Client: The target is an SMI1/KNR4 family protein: MPGAMTSSAPQLPPDDLSEFEHGLAALPGGYMEGHFQDQPWGVTIKRSADGKRIWLYGEELGGTDVVSFNLYVLSGASLTLKPCEMSSSKVVDFVLGFRLAPTLRPA

The starting nanobody is: EVQLLESGGGEVQPGGSLRLSCAASGFDFSGSAMSWYRQAPGKQREWVSVIWRYGITDYAESVKGRFTISRDNAKNTLYLQMSSLRAEDTAVYYCTSLVKPSPYSRGIVRYWGQGTLVTVKP

Structure prediction before any mutation:
């Protein structure tokens, strides 16, 4: 059926969707620290045992900004991104731009 | 100056409980994420728990269900309630935070307390 395409919200360009999935998969589970747009951020990721739900929560350290979303992994590699009271572009930008900091040793 | 001072450590029997405290000063405690780490003899320091400024918490798998992190922003104090203690919980426990050293600093610095020793005796 050519031309019979349905869009799921949120819609991402194909390259951004693949990059978002790889970026998110590369992050460890649990608590981590890093930087986004030269600002320090803390992030927690929880992945369900069946792999079908990923929750990310983050806060700007020393600031007031937050990021939060659920990602649902459906059969056939379909994904549903559910930001928590923020735009899809904000959460995608965060995952693509967040960089883990090296682990700091105690002084 | 930023200061973090842990207390409440001691000796306890397996299955016992302790509550650790961390008195914080010299920074915006209520606006900061606060964490506990621990270091057992001969091991690397490991993360135990975090509490975010808005109250969300997370725990290392090894302590989930046994430890509870909390904070009292009016007292600038971080807590770790430890229950069902095991020999492998024996460690020096540190509180820590990432803090901007001054309003003019571009970076953030991690500060550590001196630590408090928890010993779980067989």
């Amino acid at each position: 059926m050519p031309g019979a395409m349905t869009s799921s919200a949120p819609q991402l360009p194909p390259d951004d969707l693949s990059e978002f999935e790889h970026g998110l998969a590369a992050l460890p589970g649990g608590y981590m620290e890093g930087h986004f747009q030269d600002q320090p951020w803390g992030v927690t990721i929880k992945r369900s045992a069946d792999g079908k739900r990923i929750w990310l929560y983050g806060e700007e350290l020393g600031g007031t900004d937050v990021v939060s979303f659920n990602l649902y992994v459906l059969s056939g590699a379909s994904l549903t991104l559910k930001p928590c009271e923020m735009s899809s572009s904000k959460v995608v930008d965060f995952v693509l731009g967040f960089r883990l900091a090296p682990t700091l040793r105690p002084a | 100056e930023v200061q973090l001072l842990e207390s409440g450590g001691g000796e306890v029997q397996p299955g016992g409980s302790l509550r650790l405290s961390c008195a914080a000063s010299g920074f915006d405690f209520s606006g900061s994420a606060m964490s506990w780490y621990r270091q057992a003899p001969g091991k690397q320091r490991e993360w135990v728990s975090v509490i975010w400024r808005y109250g969300i918490t997370d725990y290392a798998e090894s302590v989930k269900g046994r430890f509870t992190i909390s904070r009292d922003n009016a007292k600038n104090t971080l807590y770790l309630q430890m229950s069902s203690l095991r020999a492998e919980d024996t460690a020096v426990y540190y509180c820590t935070s990432l803090v901007k050293p001054s309003p003019y600093s571009r970076g953030i610095v991690r500060y550590w307390g001196q630590g408090t020793l928890v010993t779980v005796k067989p």

How does it sit?

Consultant: Its CDR2 lies across target strands bearing Tyr31, Tyr57 and Glu59, while CDR3 reaches target Glu33, Pro40 and Leu61. Each chain is numbered sequentially, not by an antibody scheme. Every structure and binding verdict here is computed, not measured.

Client: Binder Val50, in CDR2, rests against target Tyr31. What's the likely effect of V50F?

Consultant: Likely a large loss in binding. No reliable pose emerges, which suggests that the space beside Tyr31 is too tight for a ring.

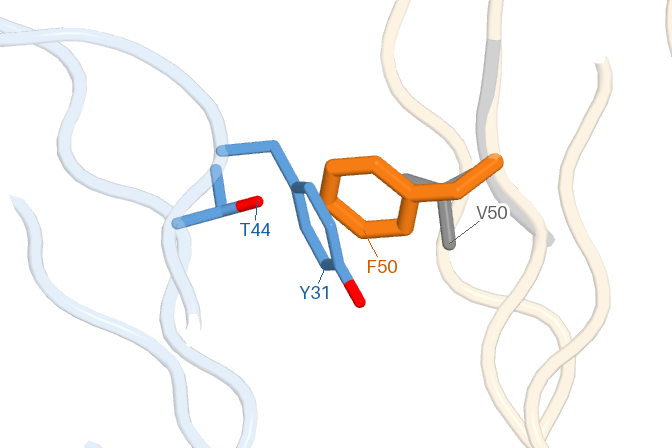
V50F laid onto the starting pose, with the old side chain gray, the new one orange, and target Tyr31 and Thr44 blue. Only one of the repeated predictions is pictured each time, with dashes for its possible hydrogen bonds; a bond that most other predictions lack is treated as absent in the text.

Client: Binder Arg106, in CDR3, has no consistent target contact. Will the target be bound less tightly after R106K?

Consultant: No, about equally tightly, by prediction. Lysine finds no lasting partner either, so the starting design remains the current lead.

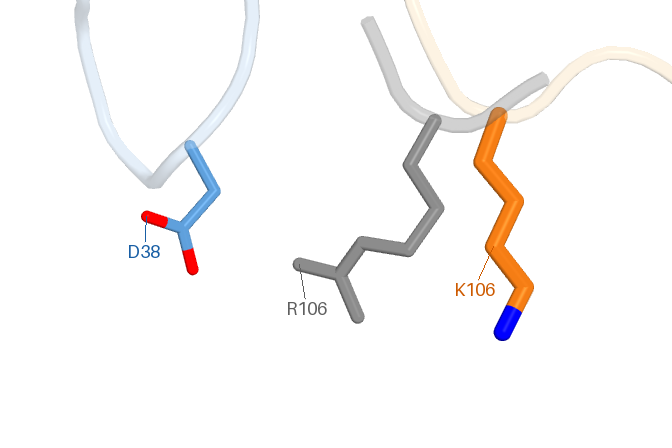
R106K with target Asp38.

Client: Binder Leu98, in CDR3, touches target Leu61. Is the L98Y variant going to bind worse?

Consultant: No, it is predicted to bind better, and becomes the current lead. Tyr98 covers target Pro40 as well as Leu61, and binder Ile108 now meets target Gly62. The broader ring probably buries more nonpolar surface.

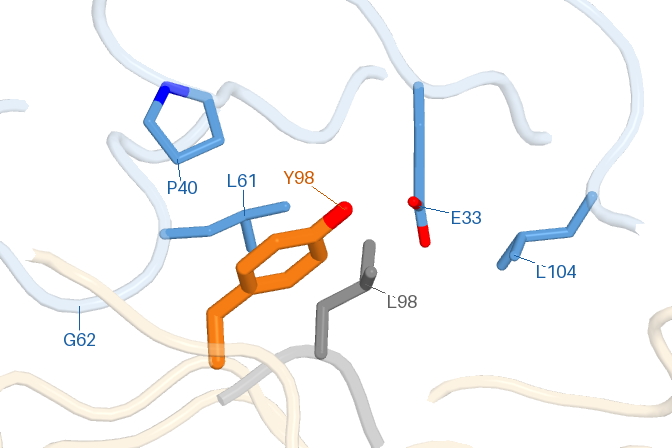
L98Y with target Pro40, Leu61 and Gly62.

Client: Does V50E, replacing the binder valine against target Tyr31, weaken or strengthen binding?

Consultant: It greatly weakens predicted binding. The candidate cannot be placed with confidence, plausibly because burying a charge against an aromatic ring is costly.

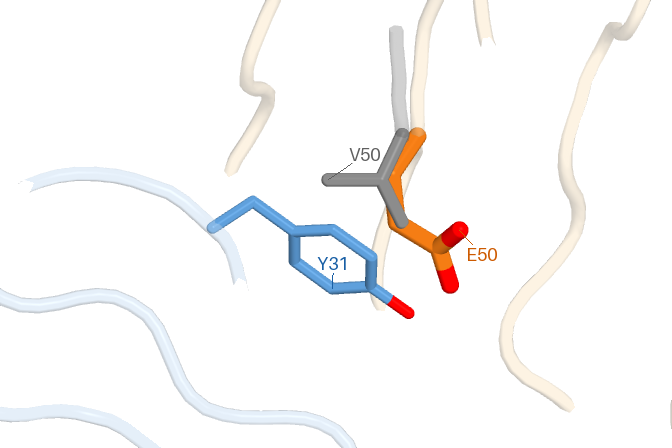
V50E with target Tyr31.

Client: Binder Arg53, in CDR2, forms a salt bridge with target Glu59 and hydrogen bonds to the backbone of target Gly63 and Thr64. What's the likely effect of R53N?

Consultant: Likely a loss in binding. Asparagine gives up those bonds and only grazes Glu59, which probably accounts for the drop.

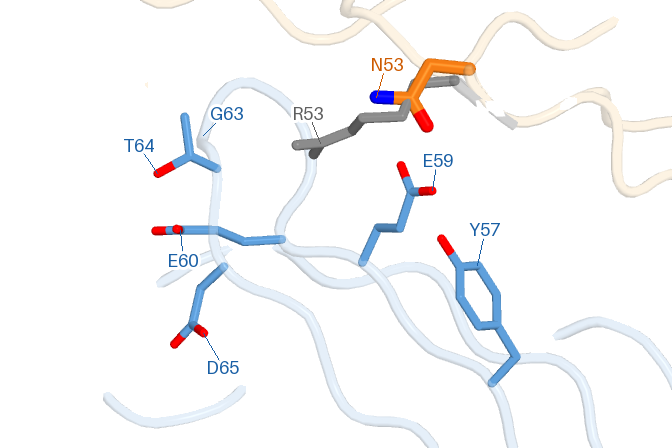
R53N with target Glu59, Gly63 and Thr64.

Client: Binder Ile108, in CDR3, lies against target Pro40 and Gly62. Will the target be bound less tightly after I108P?

Consultant: No, more tightly in the prediction, so the current lead takes on proline. It touches the same residues, while binder Arg45 leaves target Pro106. The contacts don't explain the gain; proline may stiffen the loop in a suitable shape.

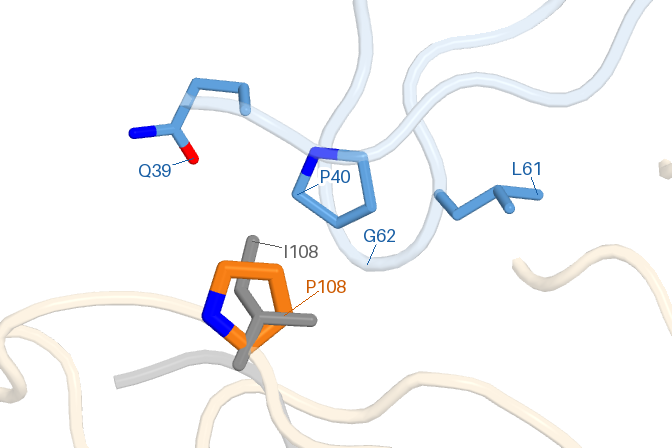
I108P with target Pro40 and Gly62.

Client: Binder Arg53 holds target Glu59, Gly63 and Thr64, while its neighbour Tyr54 only brushes target Tyr57 and Glu59. Is the R53F+Y54A variant going to bind worse?

Consultant: No, better binding is expected, and both changes enter the current lead. Phe53 keeps a backbone hydrogen bond to Glu59 and lies against it and target Val66, giving up arginine's other bonds. The Ala54 backbone also bonds to Glu59, and binder Gln44 to target Arg105. Closer fit may outweigh the lost salt bridge, but neither change can be credited alone.

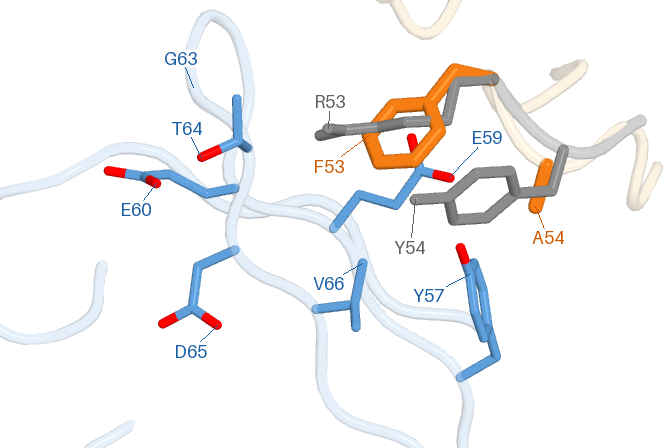
R53F+Y54A with target Tyr57, Glu59 and Val66.

Client: Binder Phe53 now sits on target Glu59 and Val66. Does F53N weaken or strengthen binding?

Consultant: It weakens modelled binding. Asparagine hardly reaches Glu59, and the hydrogen bonds from binder Ala54 and Gln44 disappear. Poor contact with Glu59 again seems the cause.

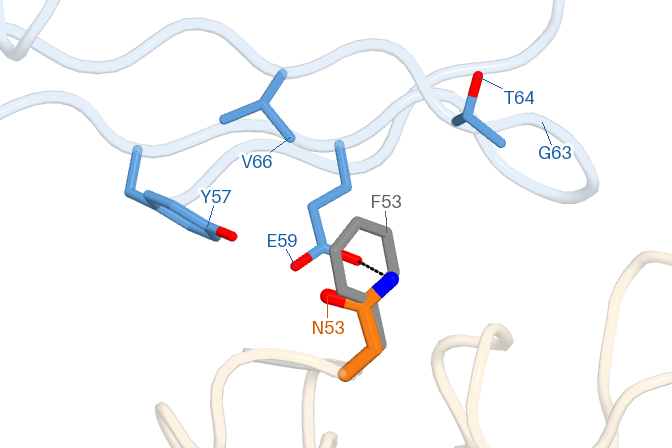
F53N with target Glu59 and Val66.

Client: What's the likely effect of F53H, replacing that same ring on target Glu59 and Val66?

Consultant: Likely no real change, so Phe53 stays. Histidine lies against Glu59 and hydrogen bonds to it, perhaps offsetting the loss of Val66 and of the bonds from binder Ala54 and Gln44.

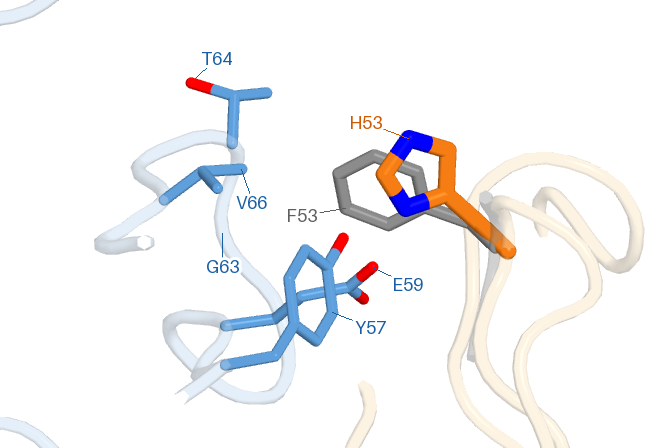
F53H with target Glu59 and Val66.

Client: Binder Pro108 touches target Pro40 and Gly62. Will the target be bound less tightly after P108L?

Consultant: Yes, far less tightly, by prediction. Leucine keeps both contacts, though binder Ala54 loses its bond to target Glu59. That hardly explains so large a drop; loop shape may matter more.

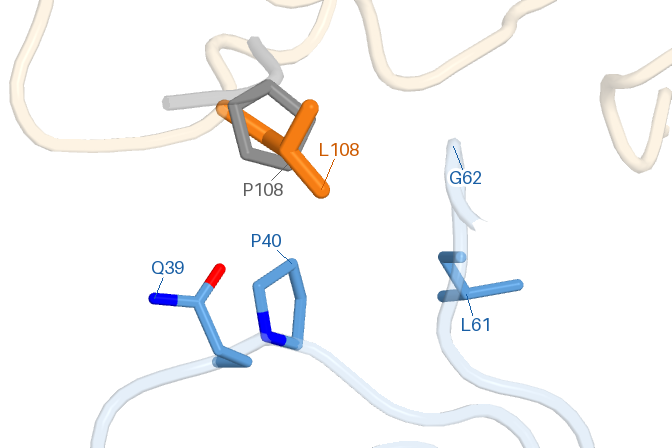
P108L with target Pro40 and Gly62.

Client: Binder Asp58, in CDR2, hydrogen bonds to target Thr44 and the backbone of target Tyr31. Is the D58H variant going to bind worse?

Consultant: Yes, worse in the prediction. Histidine touches both but bonds to neither. Binder Ile56 also leaves target Trp55, while binder Phe53 gains target Thr64. Packing apparently cannot replace aspartate's hydrogen bonds.

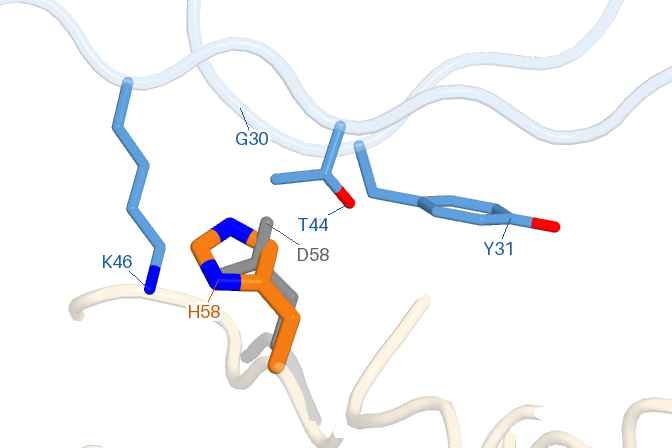
D58H with target Tyr31 and Thr44.

Client: Binder Ser35, in CDR1, grazes target Tyr31, and binder Pro108 meets target Pro40 and Gly62. Does S35Y+P108T weaken or strengthen binding?

Consultant: It sharply weakens predicted binding. Tyr35 presses on Tyr31 and hydrogen bonds to it, and binder Tyr98 bonds to target Glu33, but Thr108 loses Pro40. Removing proline is a plausible cause, though the two changes cannot be separated.

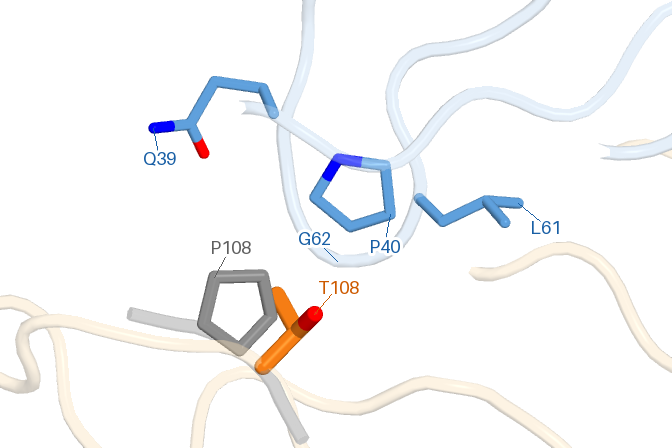
P108T with target Pro40 and Gly62.

Client: Binder Tyr98 covers target Pro40 and Leu61. What's the likely effect of Y98R?

Consultant: Likely a loss in binding. Arginine keeps both contacts and adds a backbone hydrogen bond with target Gly62, while binder Gln44 loses its bond to target Arg105. A charged side chain may suit this nonpolar patch poorly.

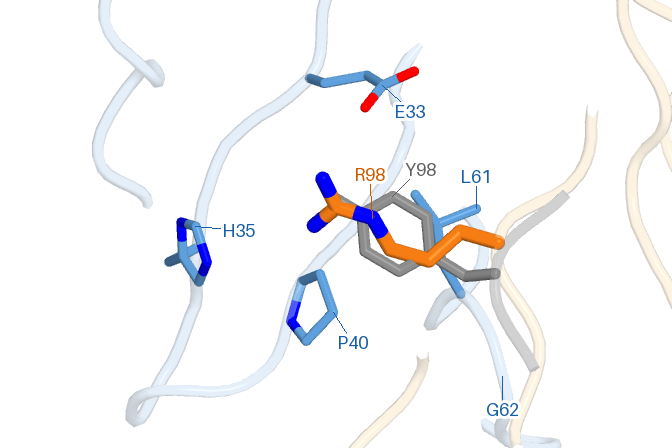
Y98R with target Pro40, Leu61 and Gly62.

Client: Back at binder Val50, against target Tyr31, will the target be bound less tightly after V50D?

Consultant: Yes, much weaker binding is expected. There is no dependable pose. Aspartate is close to valine in size, so its charge is the likelier problem.

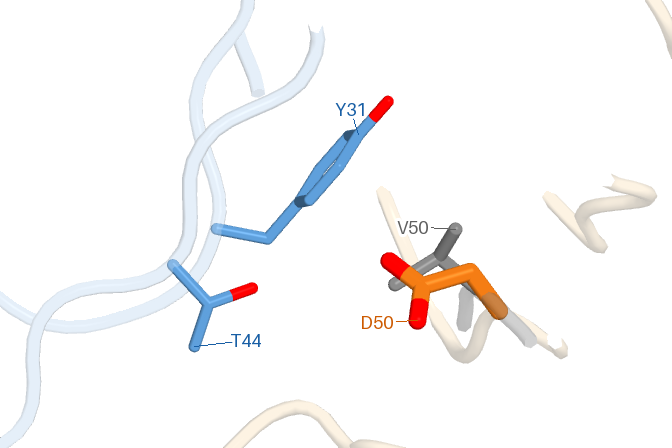
V50D with target Tyr31 and Thr44.

Client: Binder Trp52, in CDR2, contacts target Tyr31, Gly42, Val43, Tyr57 and Glu59. Is the W52F variant going to bind worse?

Consultant: No, better by prediction, making this candidate the current lead. Phe52 keeps those partners and adds target Thr44. Binder Asp58 settles against Tyr31, though binder Tyr37 leaves target Leu104. The smaller ring probably fits more snugly over Gly42, which has no side chain.

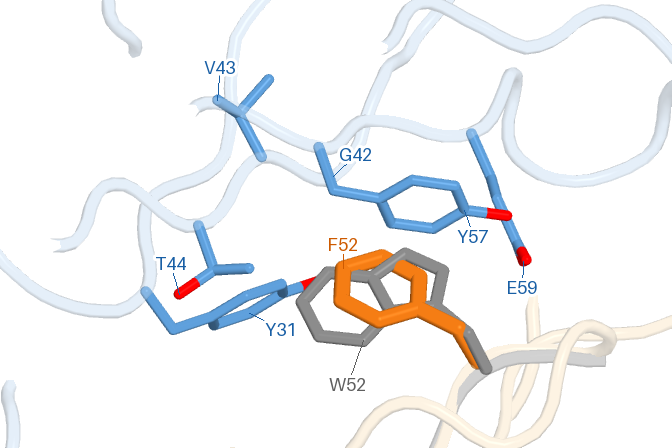
W52F with target Tyr31, Gly42, Thr44 and Tyr57.

Client: With Phe52 in place, binder Phe53 still touches target Glu59 and Val66. Does F53H now weaken or strengthen binding?

Consultant: Neither; predicted binding is steady, and Phe53 stays. Histidine keeps the backbone bond to Glu59 and trades Val66 for another hydrogen bond to Glu59, apparently an even exchange.

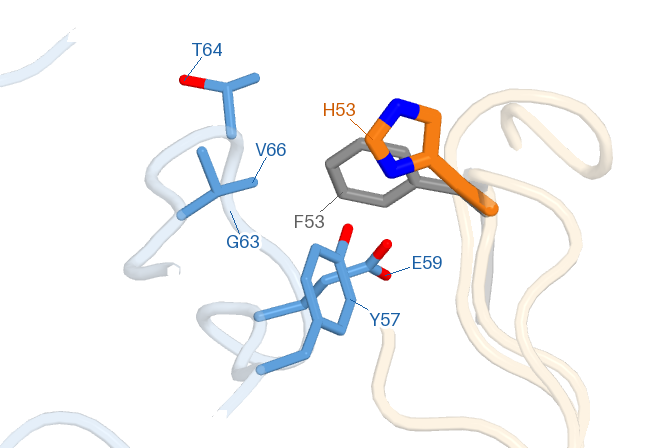
F53H with target Glu59 and Val66.

Client: Binder Phe53 rests on target Glu59 and Val66, and binder Tyr98 on target Pro40 and Leu61. What's the likely effect of F53T+Y98V?

Consultant: Likely no real change, so neither is kept. Thr53 touches and hydrogen bonds to Glu59, while Val98 keeps Leu61 and forms a backbone bond with target Gly62. These bonds may offset lost contacts with target Val66, Pro40, Arg105 and Ala107, but each change's own effect is unknown.

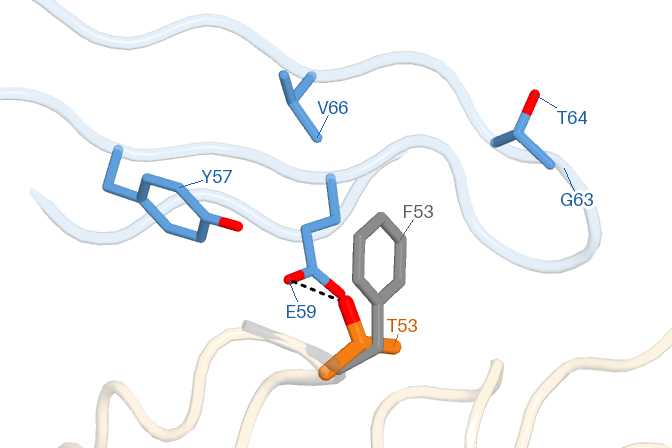
F53T with target Glu59 and Val66.

Client: Binder Phe52 sits among target Tyr31, Gly42, Val43, Thr44, Tyr57 and Glu59. Will the target be bound less tightly after F52H?

Consultant: Yes, less tightly, as modelled. Histidine hydrogen bonds to Thr44 and Glu59 but loses Gly42 and Val43, and some framework contacts with target Arg105 and Ala107 go. This hollow seems to prefer a nonpolar ring.

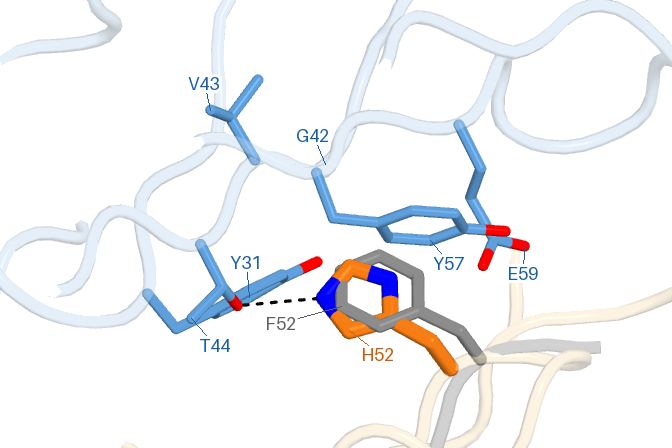
F52H with target Gly42, Val43, Thr44 and Glu59.

Client: Binder Arg110, in CDR3, forms a salt bridge with target Glu33. Is the R110N variant going to bind worse?

Consultant: No, about equally in the prediction, so Arg110 stays. Asparagine has no consistent partner, but binder Tyr98 hydrogen bonds to Glu33, possibly compensating.

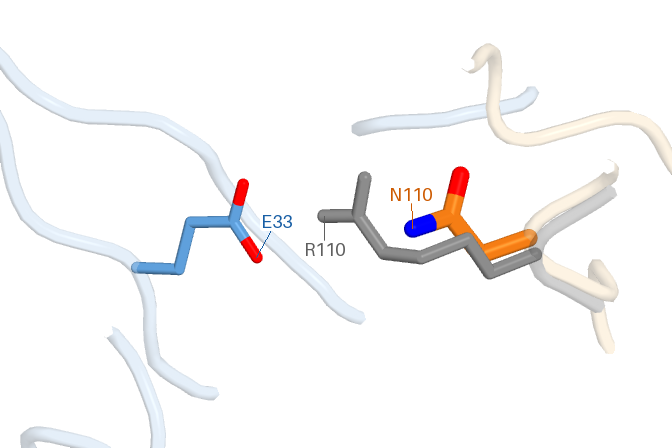
R110N with target Glu33.

Client: Which candidate is best overall?

Consultant: The one carrying W52F+R53F+Y54A+L98Y+I108P, which has a confidently modelled interface and is predicted to bind far better than the start: EVQLLESGGGEVQPGGSLRLSCAASGFDFSGSAMSWYRQAPGKQREWVSVIFFAGITDYAESVKGRFTISRDNAKNTLYLQMSSLRAEDTAVYYCTSYVKPSPYSRGPVRYWGQGTLVTVKP

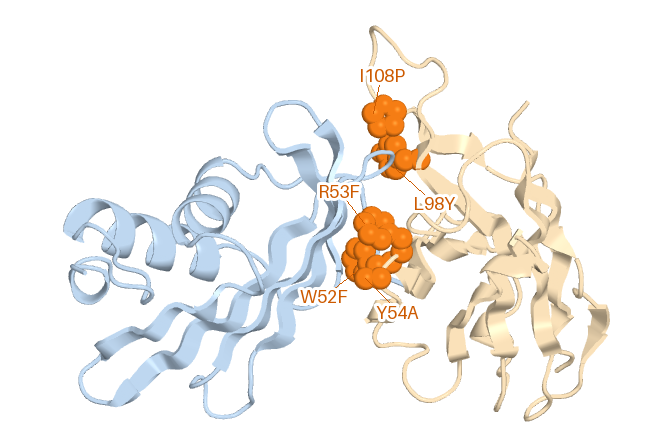
The final complex, with the target pale blue, the binder pale orange, and side chains that differ from the start as orange spheres.

Client: What does this target want from a binder?

Consultant: The predictions favor a CDR2 fitted closely to the target's strands. That means small, nonpolar Val50 against target Tyr31, Phe52 over target Gly42 and Val43, and Asp58 hydrogen bonding to target Tyr31 and Thr44. Binder position 53 should engage target Glu59, as phenylalanine and histidine both do alongside Ala54.

In CDR3, they favor Pro108 and an uncharged residue such as Tyr98 on the patch formed by target Pro40, Leu61 and Gly62. Framework residues, including Trp47, add contacts from target Leu104 to Ala107, while binder Arg110's salt bridge looks dispensable.

They argue against a bulky ring or an acid at binder position 50, histidine at 52 or 58, asparagine at 53, arginine at 98, and giving up proline at 108.